Q: The target is the high-potential iron-sulfur protein from Bdellovibrionales: MNRRSFFQTALTAVGALTVFSALPALAERRRGGGGAAAAPKLVNPSDSTAKAVSYVHDIKNIKDAKLQTDRAGVKFKDQHCDKCIFYVKAQEATVEGKKAAPCQMPFAKDKFVAAQGWCSTWAKK

The starting nanobody, numbered sequentially like the target, is: QLQLVESGGGLVQAGGSMRLSCAASRNIIDFLLGWHRQAPGKQRELVAKIYRGLTDYADSVKGRFTISRDNTKNTVYLQMNSLKVEDTAVYYCAAIDVLTSQRYWGQGTQVTVSS

Here is the predicted structure of the unmutated complex.
């Protein structure tokens, strides 16, 4: 029918796709954390878990040409965190001088990723 | 096309242990894998997720549940220890293909914890 019908038919019969959204889980954990208004922090690119997925705050900092591949029809230069399926846009804020939000990937546990950032687990929204 | 087939559910007494398995029909190394559950009358909730050895858990299961994977068997596991009646739910295996953004779900397996 249309090139956009891929999300209508295949898996919808029983599985509720909204449950896999991390928004309730991340928000729930933050509310349940006993919430002193601790300022959010960015993922540190030097952390071993961040290095394992090549996380950077700005995609322009990726120098390795082998990482610079198009994914799901999206040009590498456009693969920002804020275009990633794992980026929690509803919780976007300015953190350490950067637009940022939580990310559903485990390396970003309890931290925010920069909107202009990138990592090797990037996936089109 | 990824098929996920869950097994290992059933009846268990409170305080007991159970391991769920989710067999994938192909290589899962570039998938974000997870277990979700839905208790009667409640919304489906994330229990645990794993990507290439990096894990995260819902607060309600931390210290009791462990997610793991065996890439040679294309299988992801949920070890559930110190089970409580509140853990009674249908448990679903889920996967997101990081390369294509496609989402996949298993059929679910019932876990019933009796007191």
């Amino acid at each position: 029918m249309n090139r956009r019908s891929f999300f209508q038919t295949a898996l919808t019969a029983v599985g509720a796709l909204t449950v896999f959204s991390a928004l309730p889980a991340l928000a729930e954990r933050r509310r349940g954390g006993g919430g002193a208004a601790a300022a959010p922090k960015l993922v540190n690119p030097s952390d071993s878990t961040a290095k394992a997925v090549s996380y950077v705050h700005d995609i322009k900092n990726i120098k390795d040409a082998k990482l610079q591949t198009d994914r799901a029809g999206v040009k590498f230069k456009d693969q920002h965190c804020d275009k990633c399926i794992f980026y929690v846009k509803a919780q976007e804020a300015t953190v350490e001088g950067k637009k940022a939000a939580p990310c559903q990937m485990p390396f970003a546990k309890d931290k925010f990723v920069a909107a202009q950032g990138w990592c090797s687990t990037w996936a089109k929204k | 096309q990824l098929q996920l087939v869950e097994s290992g559910g059933g009846l268990v007494q409170a305080g007991g242990s159970m391991r769920l398995s989710c067999a994938a029909s192909r290589n899962i190394i570039d998938f974000l894998l997870g277990w979700h559950r839905q208790a009667p009358g409640k919304q489906r909730e994330l229990v645990a997720k794993i990507y290439r050895g990096l894990t995260d858990y819902a607060d309600s299961v931390k210290g009791r549940f462990t997610i793991s994977r065996d890439n040679t068997k294309n299988t992801v596991y949920l070890q559930m220890n110190s089970l409580k009646v509140e853990d009674t739910a249908v448990y679903y295996c889920a996967a997101i293909d990081v390369l294509t953004s496609q989402r996949y779900w298993g059929q679910g397996t019932q876990v019933t914890v009796s007191s």

A: Every structure and outcome here is a computed prediction, with no binding measurements behind it.

Q: Would you expect the binder edit Y104W to destabilise the complex?

A: Yes, the complex is likely destabilised. Y104, in CDR3, has no steady target contact, yet the tryptophan mutant cannot be placed reliably, so contacts do not explain the loss. The starting design stays as the template, the best design so far.

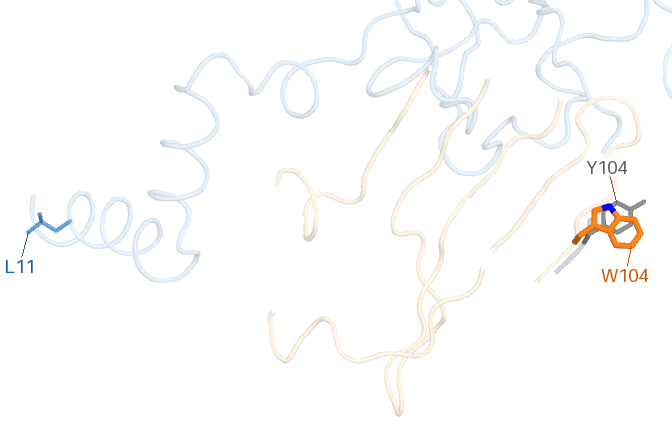
Y104W near target L11, with the old side chain gray, the new one orange and the target blue. Only one of the repeated predictions is pictured each time, with dashes for its possible hydrogen bonds; the discussion ignores those that don't recur across predictions.

Q: Classify L32I as affinity-enhancing, affinity-reducing or neutral.

A: Affinity-reducing, by prediction. L32 in CDR1 rests against target F86 and M105, while isoleucine leaves the binding mode uncertain. The two are equally large, so branching nearer the backbone may fit this hydrophobic patch poorly.

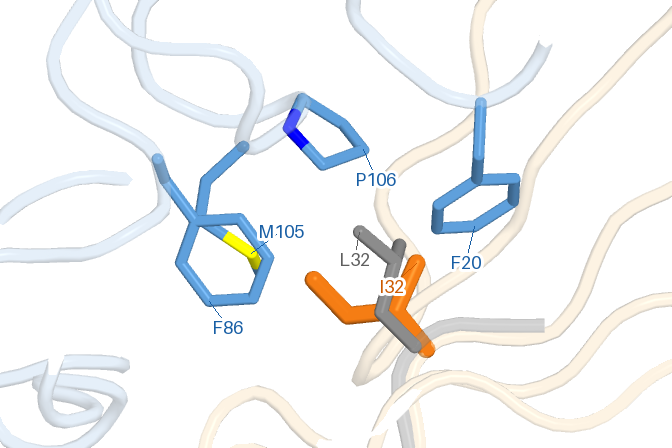
L32I overlaid on the template's pose, with target F20, F86, M105 and P106.

Q: Is L32F predicted to improve on the template?

A: Yes, it is a predicted improvement, and it becomes the template. Phenylalanine keeps target F86 and M105 and also reaches F20, suggesting that a broad ring suits these aromatic and sulfur-containing neighbours. The binder shifts, bringing its R103 against target I85.

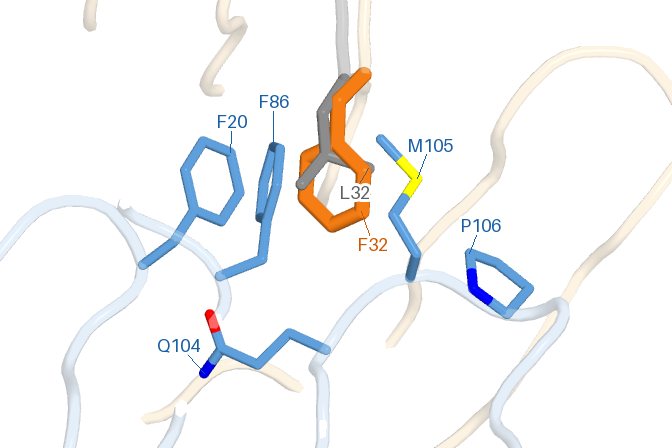
L32F with target F20, F86, M105 and P106.

Q: If I96V were the only difference from the template, would binding remain the same?

A: No, predicted binding drops sharply. I96 in CDR3 touches target F20 and F86, and with valine no dependable arrangement emerges. In this template, losing a methyl group may loosen the fit against those rings.

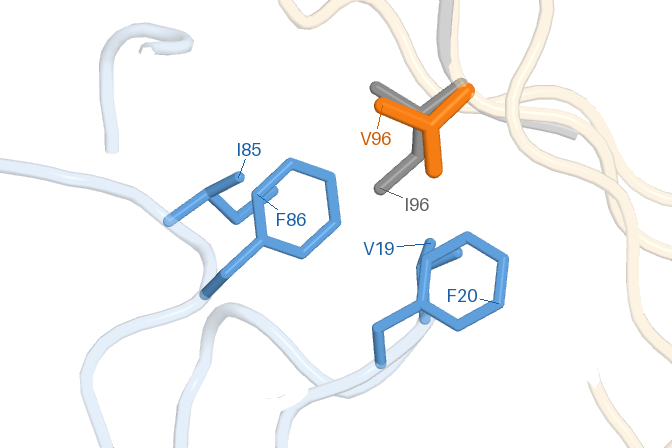
I96V overlaid on the template's pose, with target F20, I85 and F86.

Q: Would I96V+V98T be a stronger or a weaker candidate?

A: Much weaker, the prediction suggests. Both CDR3 residues lie against target F86, with I96 also meeting F20, and the mutant has no clear docking position. I96V already does badly alone, so the effect of the polar threonine cannot be separated.

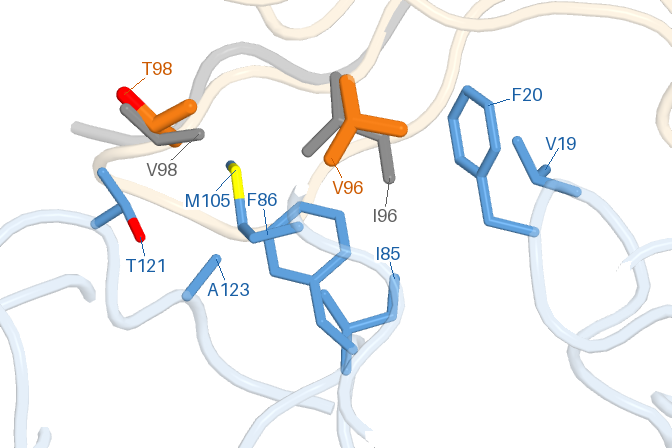
I96V+V98T overlaid on the template's pose, with target F20, F86 and T121.

Q: Does Y51F retain less affinity than the template?

A: Yes, it is predicted to retain less. Y51 in CDR2 covers target M105, P106 and T121, and removing its hydroxyl makes the placement unreliable. No hydrogen bond is evident for that hydroxyl, so the cause is unclear.

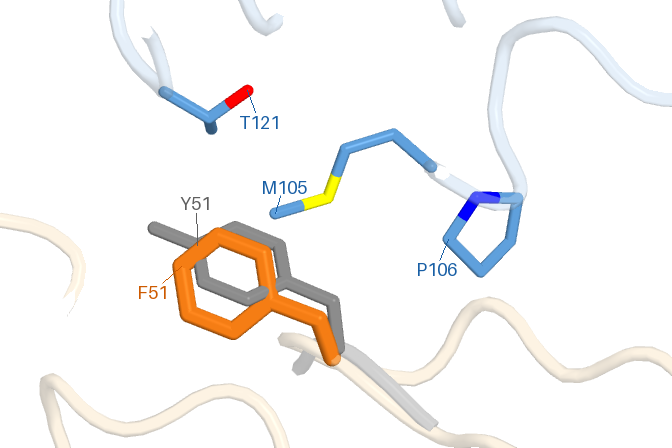
Y51F overlaid on the template's pose, with target M105, P106 and T121.

Q: Would you expect V98I to destabilise the complex?

A: No, the complex is likely stabilised, and the edit is kept. Here V98 touches only target F86, whereas isoleucine spans F86 and T121 as the binder repositions. The extra methyl group plausibly helps bridge the two.

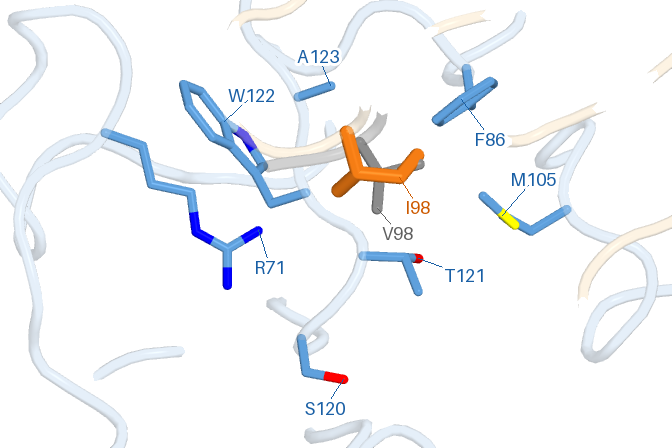
V98I with target R71, F86, M105 and T121.

Q: How would you classify Y51F on this template?

A: Strongly affinity-reducing in the model. Tyrosine again sits on target M105, P106 and T121, and phenylalanine again yields no trustworthy complex. Having I98 in the binder does not make the edit tolerable.

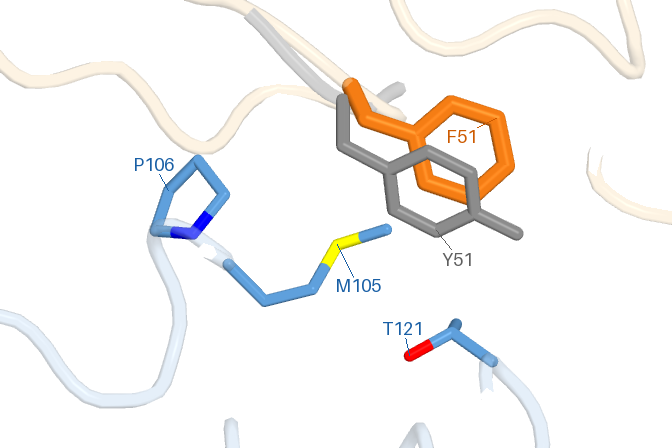
Y51F overlaid on the template's pose, beside target M105, P106 and T121.

Q: Is D56R predicted to be an improvement?

A: No, it is a large predicted step backward. D56 in CDR2 lies against target K109, and the arginine mutant finds no settled position. Swapping a negative charge for a bulky positive one beside lysine probably introduces repulsion.

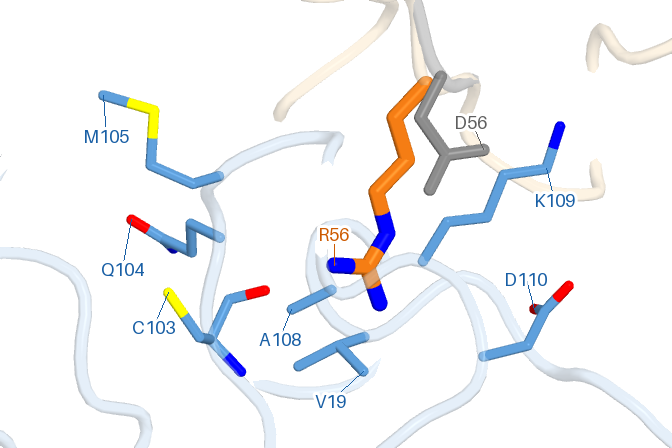
D56R overlaid on the template's pose, with target Q104, K109 and D110.

Q: If F32M+L54K were the only difference, would binding stay the same?

A: No, it is expected to fall steeply. F32 meets target F20, F86 and M105, while L54 in CDR2 nestles against target T49, P106 and F107. The mutant cannot be placed with confidence. Losing the ring, adding charge to a largely nonpolar patch, or both could be responsible.

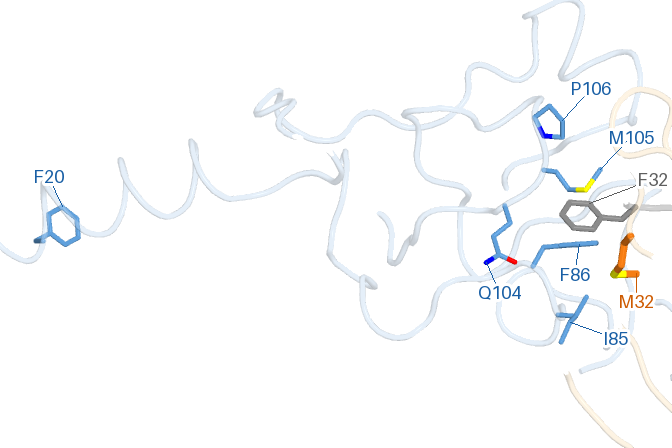
F32M with target F20, F86, M105 and P106.

Q: Would F31V+I96V make a stronger or a weaker candidate?

A: Stronger, by prediction, and both edits enter the template. Position 31 in CDR1 has no steady target contact before or after. The binder moves, and V96 touches target L17 and F86 where I96 touches only F86. Valine's earlier failure suggests that context matters, but both F31V and V98I distinguish this mutant from that one, so neither can take the credit.

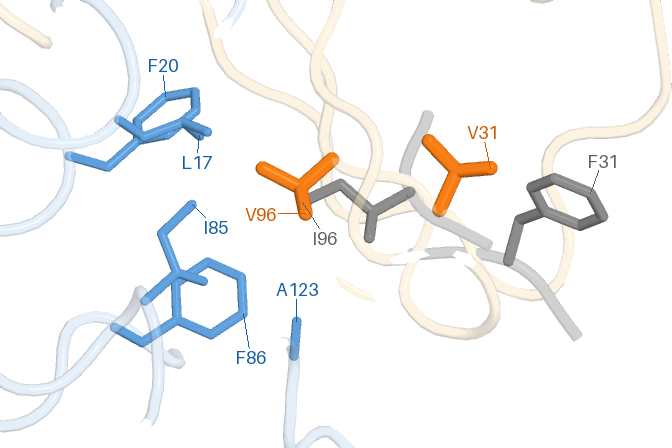
F31V+I96V with target L17, F20, I85 and F86.

Q: Does Y51F+I98T retain less affinity than the template?

A: No, it holds more predicted affinity, and both edits are carried forward. F51 keeps target M105 and T121 and adds P106. T98 keeps target F86 and T121, gives up M105, and hydrogen-bonds through its backbone to target R71. The accompanying shift also separates binder D59 from the similarly charged target E28. Y51F alone loses on earlier templates, so the pair may work together, or the altered background may accommodate it.

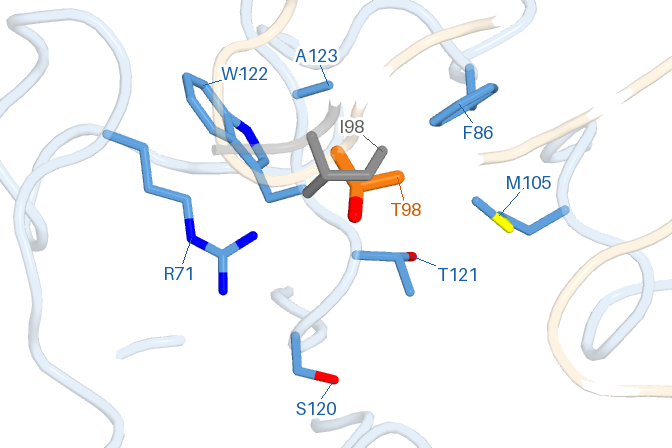
I98T with target R71, F86, M105 and T121.

Q: Would you expect L54M+V96D to destabilise the complex?

A: Yes, it is likely destabilised severely. L54 sits against target T49, P106 and F107, and V96 against target I85 and F86, but the mutant has no reliable binding mode. Burying aspartate's charge against hydrophobic residues is a plausible cause, though methionine may contribute.

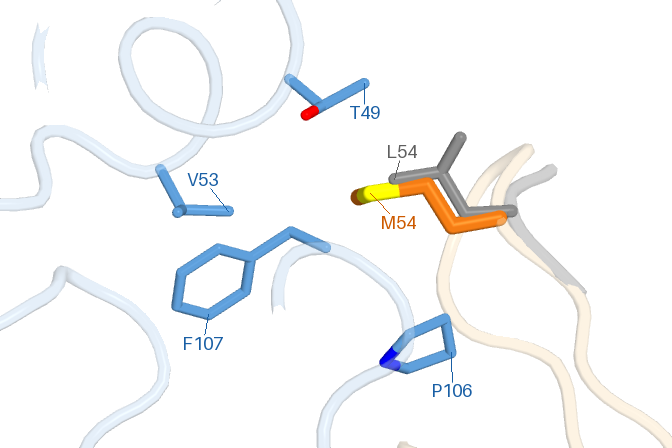
L54M overlaid on the template's pose, with target T49, P106 and F107.

Q: Is D56N+R103I affinity-enhancing, affinity-reducing or neutral?

A: Markedly affinity-reducing, as modelled. D56 adjoins target K109, while R103 in CDR3 leans on target I85 and hydrogen-bonds to the backbone of target K124. The mutant's placement is uncertain. One edit removes a complementary charge and the other a side-chain hydrogen-bond donor, and either could matter.

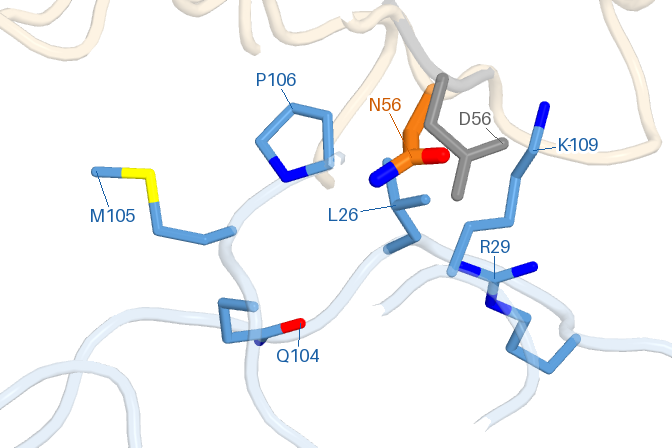
D56N overlaid on the template's pose, with target Q104, P106 and K109.

Q: Is V96L predicted to improve on the template?

A: No, the prediction is a major setback. Valine fits against target I85 and F86, whereas leucine gives no convincing complex. Hydrophobicity alone seems insufficient, and leucine's longer, differently branched shape may not fit here.

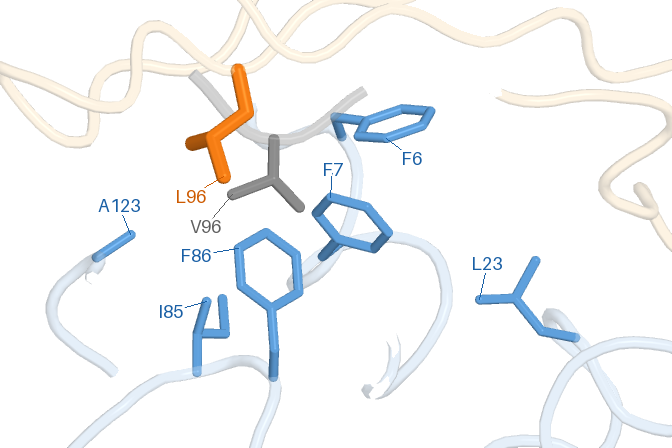
V96L overlaid on the template's pose, with target I85, F86 and A123.

Q: With R52G as the only difference, would binding remain the same?

A: Yes, predicted binding is about the same, so the template is unchanged. R52 in CDR2 only grazes target A52, and glycine makes no lasting contact. Although the binder shifts, this side chain appears to contribute little.

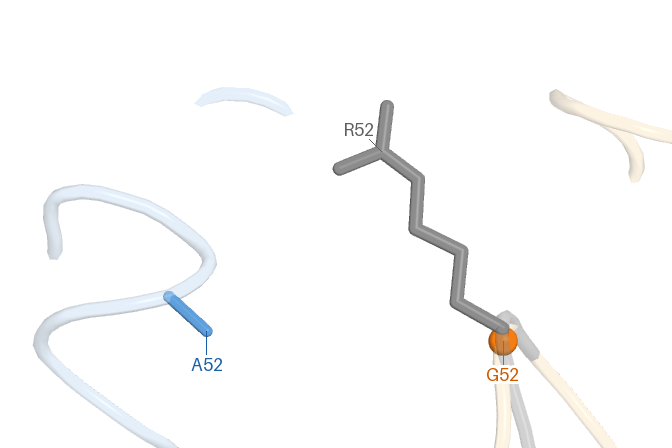
R52G with target A52.

Q: Would I29D be a stronger or a weaker candidate?

A: Stronger, according to the model, and it becomes the template. Neither isoleucine nor aspartate at this CDR1 position contacts the target steadily. The binder's placement changes, but the contacts do not explain the gain.

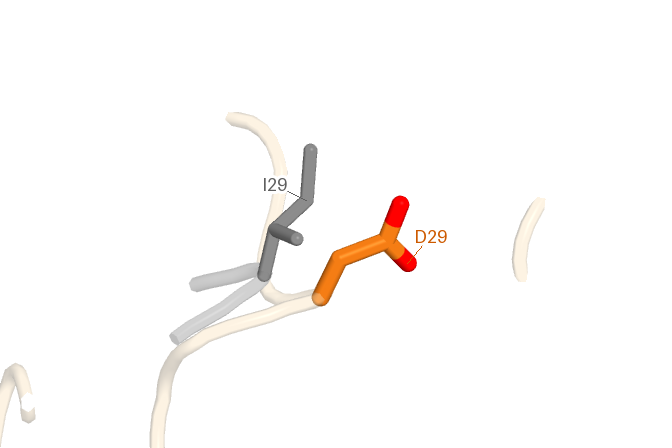
I29D, with no target residue close enough to draw.

Q: Which design is best overall?

A: The one carrying I29D+F31V+L32F+Y51F+I96V+V98T, predicted to be far better than the start and to have a confidently modelled interface: QLQLVESGGGLVQAGGSMRLSCAASRNIDDVFLGWHRQAPGKQRELVAKIFRGLTDYADSVKGRFTISRDNTKNTVYLQMNSLKVEDTAVYYCAAVDTLTSQRYWGQGTQVTVSS

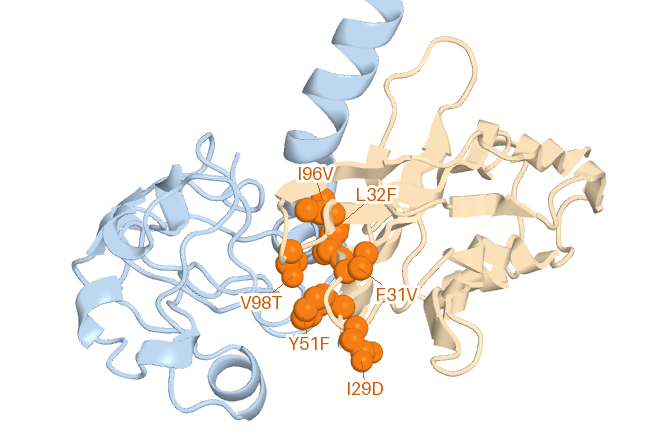
The final complex, with the target pale blue, the binder pale orange and side chains that differ from the start as orange spheres.

Q: What does this target want from a binder?

A: The predictions favor close nonpolar packing around target I85, F86, M105 and P106. The binder supplies aromatic rings through F32, on target F86, M105 and P106, and F51, on target M105, P106 and T121. Its L54 covers target T49, P106 and F107. Compact, beta-branched residues at binder positions 96 and 98 meet target F86, although V96, T98 and F51 each gain only as part of a pair of edits.

Polar contacts surround this core. Binder K49 hydrogen-bonds to the backbone of target Q104, binder S101 and R103 to that of target K124, and the backbone of binder T98 to target R71. Binder D56 offers a negative charge to target K109. One possible strain is that binder D59 again lies near target E28.

The predictions argue against arginine at 56, isoleucine at 32 and leucine at 96. Less certainly, because those edits come in pairs, they disfavor charge at 54 or 96 and the joint loss of D56 and R103. They also favor judging conservative edits in context, since Y51F and I96V lose alone on earlier templates yet belong to the best design.